The target is a DUF4258 domain-containing protein from Planctomycetota, possibly just one domain of it.

Target sequence: MNLHDALIDWDEPDDENSNTGHIAEHGLTPDEVESALFDGDTTFDVSDSSGRPIAFGKTVTGRFIAIVFEVLNIADPLIVRPITAYEVSEPRK

Starting binder, a nanobody numbered sequentially along its chain: QVQLQESGGGLVQPGGSLRLSCSASGSVSSLKSMGWYRQALGKQRELVANIASNGYALYIDSVKGRFTISRDNAKNMVYLQMNSLKPEDTAVYFCNASKEFLFNIDDEDVYWGQGTQVTVSS

Every structure and binding effect described here comes from computation, not measurement.

## Step 1: F103W

The binder's F103, in CDR3, lies against target M1, L3, F44 and L78. Could F103W give the binder a tighter hold?

Yes, the predicted hold is tighter, and this variant becomes the running best. Tryptophan keeps target L3 and F44 and trades M1 and L78 for V46, P53, F69 and V71. Its larger ring probably covers more of this hydrophobic patch, outweighing the loss of a salt bridge between binder K32 and target D45.

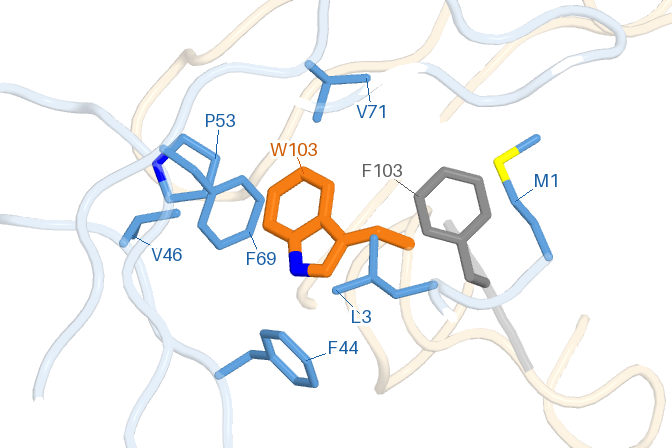
F103W, with the old side chain superimposed in gray, the new one in orange, and target M1, L3, F44, V46, P53, F69 and V71 in blue. Dashes in these pictures mark polar contacts in a single prediction; the text follows the consensus of the predictions, so the two can differ.

## Step 2: S53R

Binder S53, in CDR2, makes no lasting contact with the target. Does S53R disrupt association?

No, predicted association is about the same, and the running best keeps its serine. The arginine finds no partner either. Binder K32 regains its salt bridge while W103 loses target P53 and V71, changes that may cancel out.

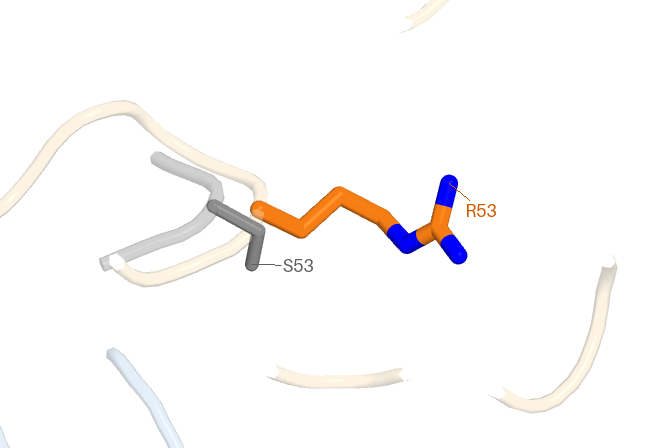
S53R, with no target residue near enough to be drawn.

## Step 3: E100N

Binder E100, in CDR3, also has no consistent partner on the target. Would E100N hurt the grip?

Yes, it is predicted to weaken binding greatly, so glutamate stays. The asparagine only grazes target F44, and the contacts do not explain so large a loss.

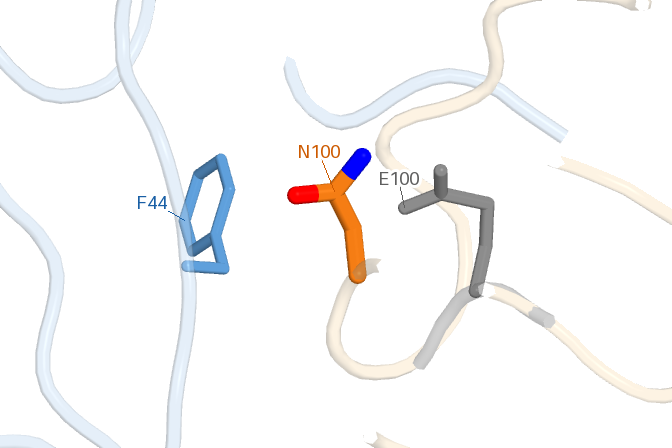
E100N beside target F44.

## Step 4: N54Y

Binder N54, in CDR2, rests against target V46 and hydrogen-bonds to the backbone of G51. How does N54Y change binding?

It sharply erodes predicted binding and is dropped. Tyrosine still meets target V46, but the bond to G51 disappears, as does binder F101's contact with V46. Losing that polar anchor without a replacement, while adding a bulky ring, is the likely cost.

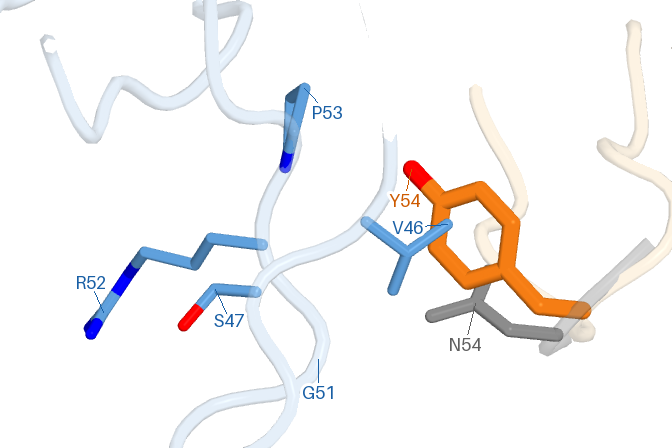
N54Y among target V46, S47, G51, R52 and P53.

## Step 5: A52I

Binder A52, in CDR2, just brushes target V46. Does A52I favour binding or disfavour it?

The prediction disfavours it, and alanine stays. Isoleucine gets no closer hold on target V46, and binder N54 loses its own contact there. The branched side chain may crowd its neighbours.

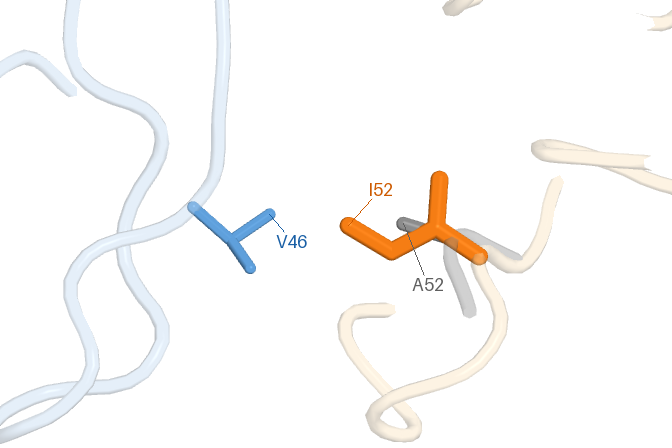
A52I next to target V46.

## Step 6: I105E

Binder I105, in CDR3, meets the target only through a hydrogen bond between its backbone and that of M1. Could I105E tighten the hold?

Yes, the modelled hold tightens, making this the running best. Glutamate keeps that bond, adds another to the backbone of target M1, and lies against N2, to which its own backbone bonds. An acidic side chain plausibly suits the polar, positively charged start of the target chain.

The binder also settles differently. Its framework residues Y37 and L47 engage target M1, and its Y56 loses a bond to the backbone of target V71. In CDR3, L102 now occupies the hydrophobic patch, while W103 sits by target M1.

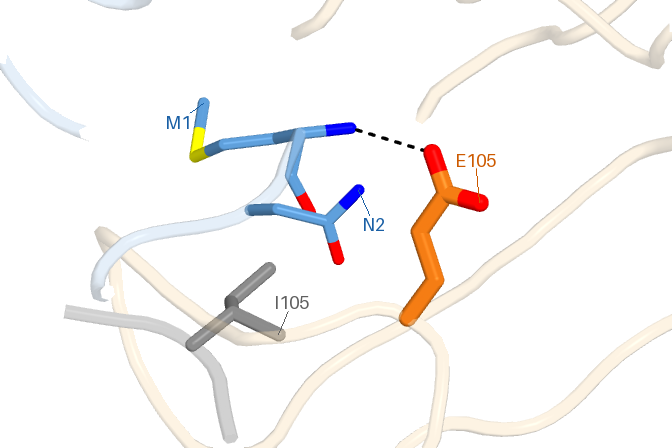
I105E with target M1 and N2, the old binder superimposed on the new pose.

## Step 7: L102E

Binder L102 nestles among target M1, L3, F44, F69 and L78. Does L102E disrupt association?

Yes, predicted association is severely disrupted, and leucine is kept. The variant cannot be placed reliably on the target. Burying a carboxylate among nonpolar side chains probably strips away its water with nothing in return.

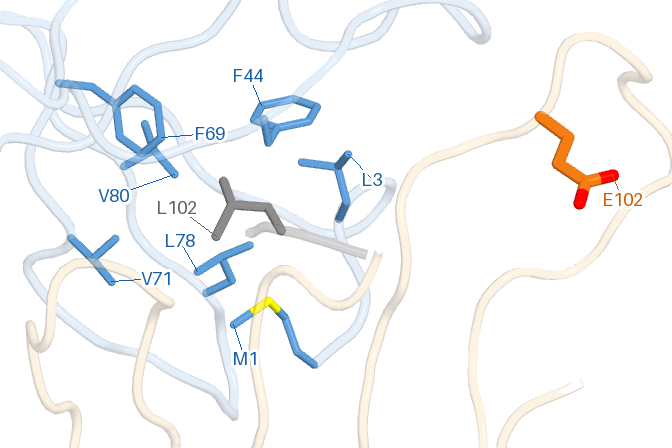
L102E overlaid on the earlier pose, with target M1, L3, F44, F69, V71, L78 and V80.

## Step 8: N54T, L58Y and W103I

In CDR2, binder N54 touches target V46 and bonds to G51, while L58 covers target V71 and I74. Binder W103 leans on target M1 and shares a backbone hydrogen bond with L3. Would N54T, L58Y and W103I together hurt the grip?

Yes, computed binding is far weaker, and all three are discarded. No trustworthy bound structure emerges. Each mutation reshapes an existing contact, so none can be singled out.

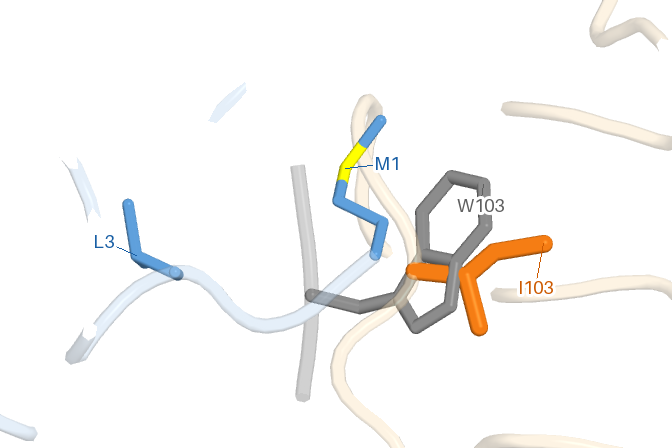
W103I overlaid on the earlier pose, near target M1 and L3.

## Step 9: F101D

Binder F101, in CDR3, pairs its backbone with that of target F44 and presses against F44, D45, V46, P53 and F69. How does F101D change binding?

It erodes predicted binding drastically, leaving no dependable model of the complex, so phenylalanine remains. Aspartate could in principle keep the backbone bond, but it removes a broad nonpolar surface and brings a negative charge near target D45, both probably costly.

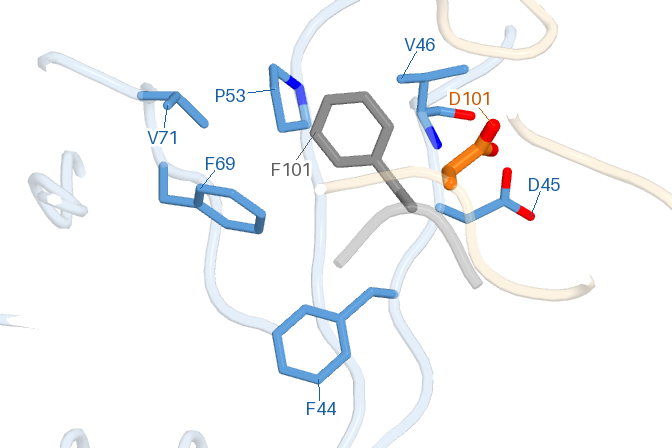
F101D overlaid on the earlier pose, with target F44, D45, V46, P53, F69 and V71.

## Step 10: Y56I

Binder Y56, in CDR2, lies against target P53. Does Y56I favour binding or disfavour it?

The prediction strongly disfavours it, and tyrosine stays. The variant's position on the target is too uncertain to read contacts from. Aromatic rings stack well on proline, and a branched side chain may be unable to reproduce that fit.

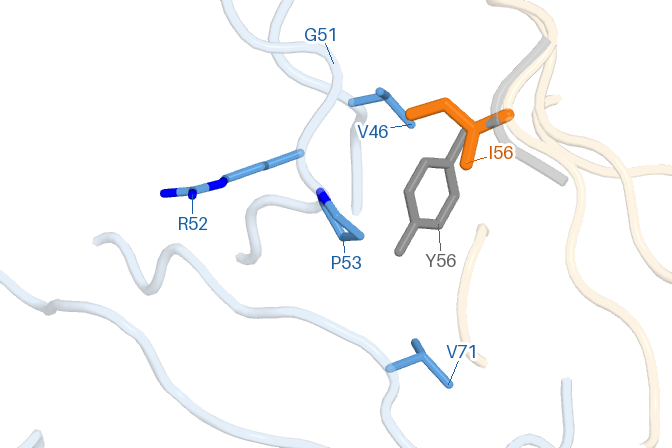
Y56I with target V46, G51, R52, P53 and V71.

## Step 11: S30G, S53R and W103F

Binder S30, in CDR1, has no regular target contact, S53 skims target V46, and W103 meets target M1 and the backbone of L3. Could S30G, S53R and W103F together tighten the hold?

Yes, the predicted hold is tighter, and all three enter the running best. Binder R53 forms salt bridges with target D45 and D48, rests on V46 and bonds to its backbone. Binder F103 keeps the contact with target M1 but not the bond to L3, and G30 stays uninvolved.

Arginine beside two aspartates is an attractive explanation, though the mutations are not tested separately here. S53R made no difference in step 2, so the changed pose may be what brings those partners within reach.

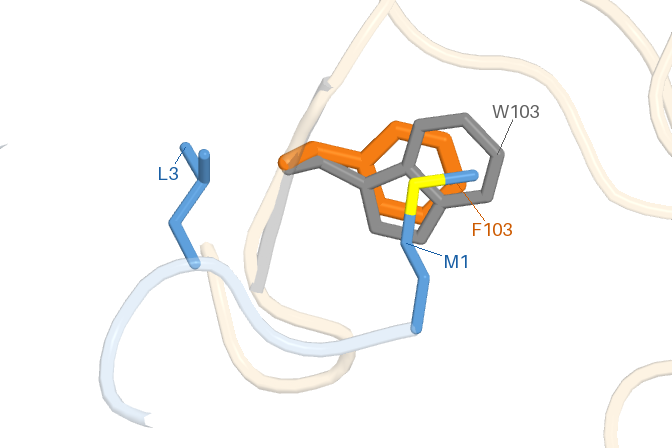
W103F beside target M1 and L3.

## Step 12: L102D

Binder L102 still sits among target M1, L3, F44, F69 and L78. Does L102D disrupt association?

Yes, modelled association suffers heavily, with no credible bound arrangement, and the mutation is rejected. Aspartate is closer to leucine in shape than glutamate is, yet fares poorly too, suggesting that buried charge is the problem.

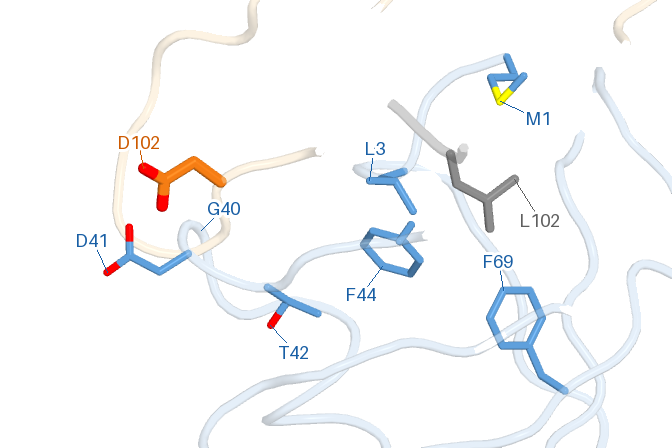
L102D overlaid on the earlier pose, with target M1, L3, G40, D41, T42, F44 and F69.

## Step 13: Y56R

Binder Y56 continues to cover target P53. Would Y56R hurt the grip?

Yes, binding is expected to be much weaker, so the running best is unchanged. The complex cannot be modelled with any certainty. Like isoleucine, arginine may remove the ring's fit against proline without supplying another anchor.

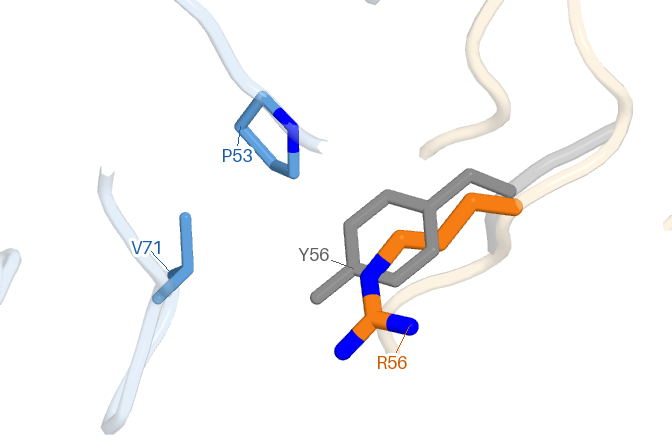
Y56R overlaid on the earlier pose, near target P53 and V71.

## Step 14: F101D

With R53 now in the binder, F101 keeps its backbone bond to target F44 and touches F44, D45, P53 and F69. How does F101D change binding in this setting?

It again erodes predicted binding steeply and is dropped, with no reliable complex to inspect. The added salt bridges apparently cannot make up for exchanging this ring for a charge.

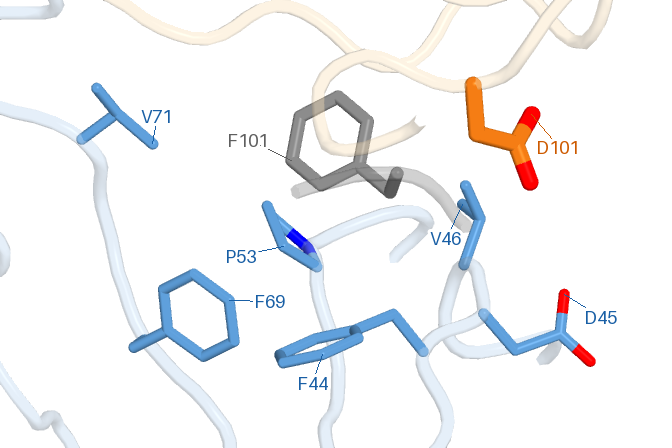
F101D with target F44, D45, V46, P53, F69 and V71.

## Step 15: N50H, Y59I and F103P

Binder N50, in CDR2, and F103 both lean on target M1, while binder Y59, also in CDR2, grazes target I74. Do N50H, Y59I and F103P together favour binding or disfavour it?

They are predicted to disfavour it strongly, and none is kept. Binder H50 and I59 only skim target I74, P103 hardly reaches M1, and binder Y37 loses its bond to M1. A looser wrap around the target's first residue may be responsible, though the blame cannot be divided among the mutations.

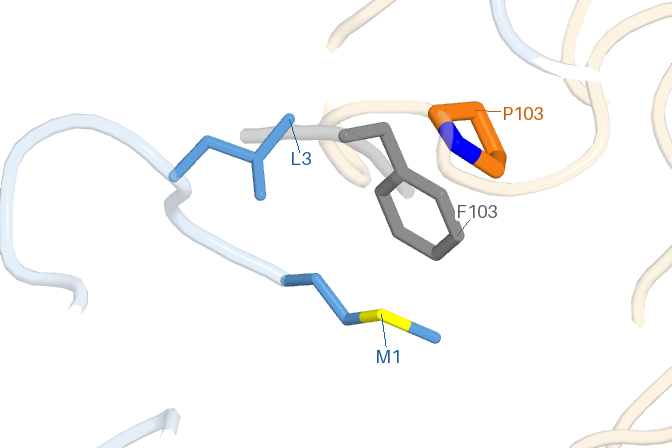
F103P near target M1 and L3.

## Step 16: F103N

Binder F103 has target M1 as its only firm partner. Could F103N tighten the hold?

No, the computed hold is looser, so phenylalanine stays. Asparagine makes only glancing contact with target M1 and L3. Binder L102 loses target L78, and binder E105 loses its backbone bond to target N2. The ring probably both covers the methionine and helps position the neighbouring loop residues.

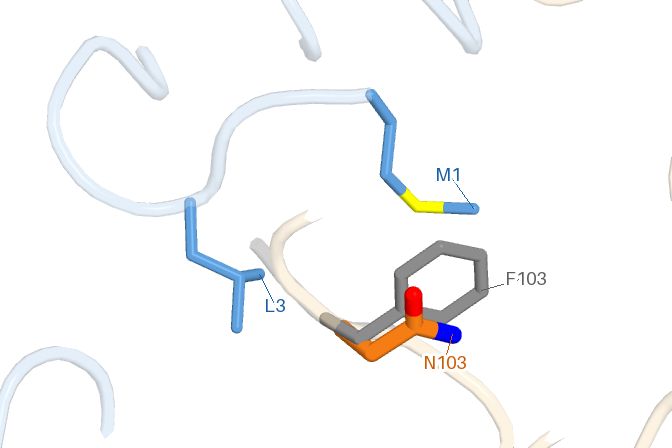
F103N near target M1 and L3.

## Step 17: N50V, N54L and Y56N

Binder N50 touches target M1, binder N54 meets target V46 and bonds to G51, and binder Y56 covers target P53. Do N50V, N54L and Y56N together disrupt association?

No, predicted association is essentially unaffected, and the running best stands. Binder V50 contacts target I74, L54 keeps target V46, and N56 takes over the bond to the backbone of target G51. That handover may explain why positions 54 and 56 tolerate change here when their single mutations did not.

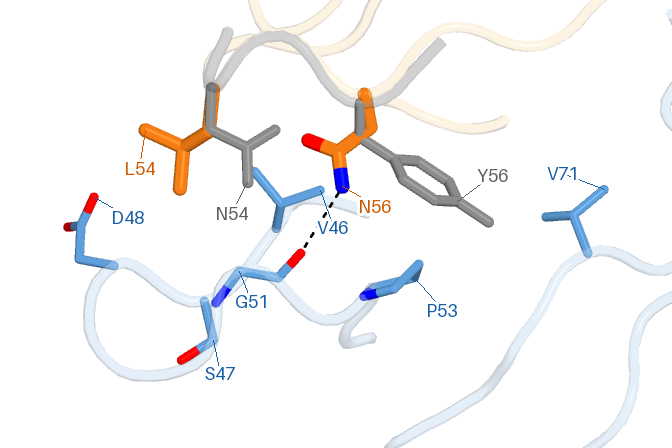
N54L and Y56N with target V46, S47, D48, G51, P53 and V71.

## Step 18: N104S

Binder N104, in CDR3, lies along target L3 and H4, hydrogen-bonding to both backbones and to the H4 side chain. Would N104S hurt the grip?

Yes, predicted binding falls a long way, and asparagine is retained. Serine makes only a backbone bond with target M1, while binder Y37 and N50 lose their hold on that residue. The short hydroxyl side chain probably cannot reproduce the amide's network of bonds.

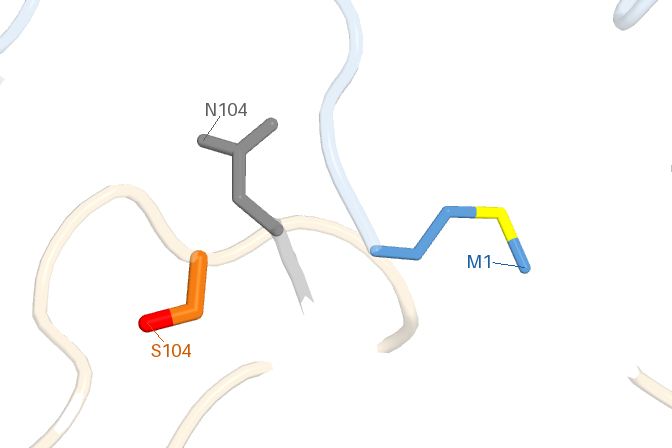
N104S with target M1, the old binder superimposed on the new pose.

## Step 19: L58V, L102I and F103W

Binder L58 covers target V71 and I74, L102 fills the hydrophobic patch, and F103 rests on target M1. How do L58V, L102I and F103W together change binding?

They erode predicted binding greatly and are not adopted. All three positions keep their partners, so their contacts do not explain the drop. Binder E105 does lose its hold on target M1, which may hint at a displaced loop. F103W helped in step 1, but position 103 then faced a different part of the target.

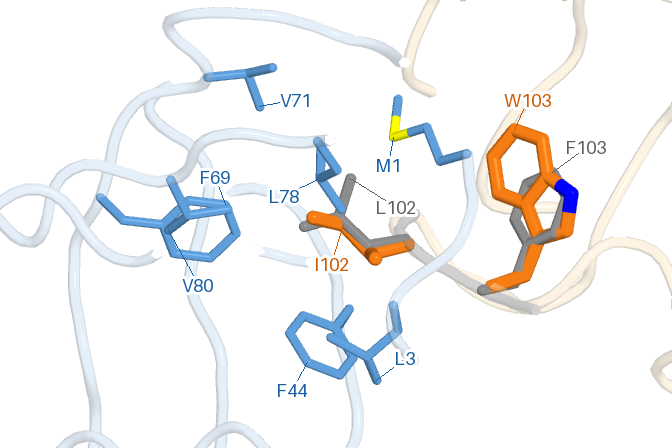
L102I and F103W with target M1, L3, F44, F69, V71, L78 and V80.

## The resulting design

The best design overall is the one from step 11. It differs from the start by S30G, S53R and I105E, with position 103 back to phenylalanine. Its predicted binding is far better than the starting binder's, and its interface is modelled with confidence.

Final sequence: QVQLQESGGGLVQPGGSLRLSCSASGSVSGLKSMGWYRQALGKQRELVANIARNGYALYIDSVKGRFTISRDNAKNMVYLQMNSLKPEDTAVYFCNASKEFLFNEDDEDVYWGQGTQVTVSS

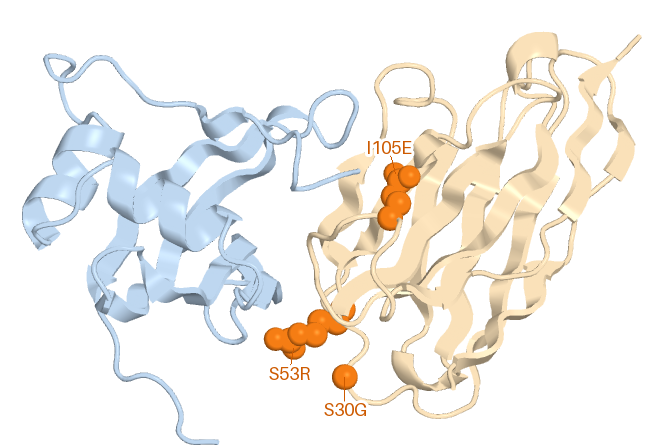
The whole final complex, with the target in pale blue, the binder in pale orange and the side chains that differ from the start as orange spheres.

## What this target wants

The predictions favour nonpolar side chains over the target's patch around L3, F44, P53, F69 and L78. In the final pose, binder F101 and L102 supply them, and acidic replacements at either position fare very poorly.

Around the target's first four residues, the models favour an aromatic ring at binder position 103 against M1, asparagine at 104 bonding to L3 and H4, and glutamate at 105 engaging M1 and N2. Smaller polar residues at 103 or 104 are predicted to weaken binding.

In CDR2, the favoured design places R53 by target D45 and D48, keeps A52 small, covers target V71 and I74 with L58, and holds a hydrogen bond to the backbone of target G51. Binder N54 and Y56 are best left alone unless changed together in a way that preserves that bond. The predictions also favour keeping binder E100, which ends up beside target T43 and bonded to the backbone of F44, although it showed no lasting contact when it was mutated.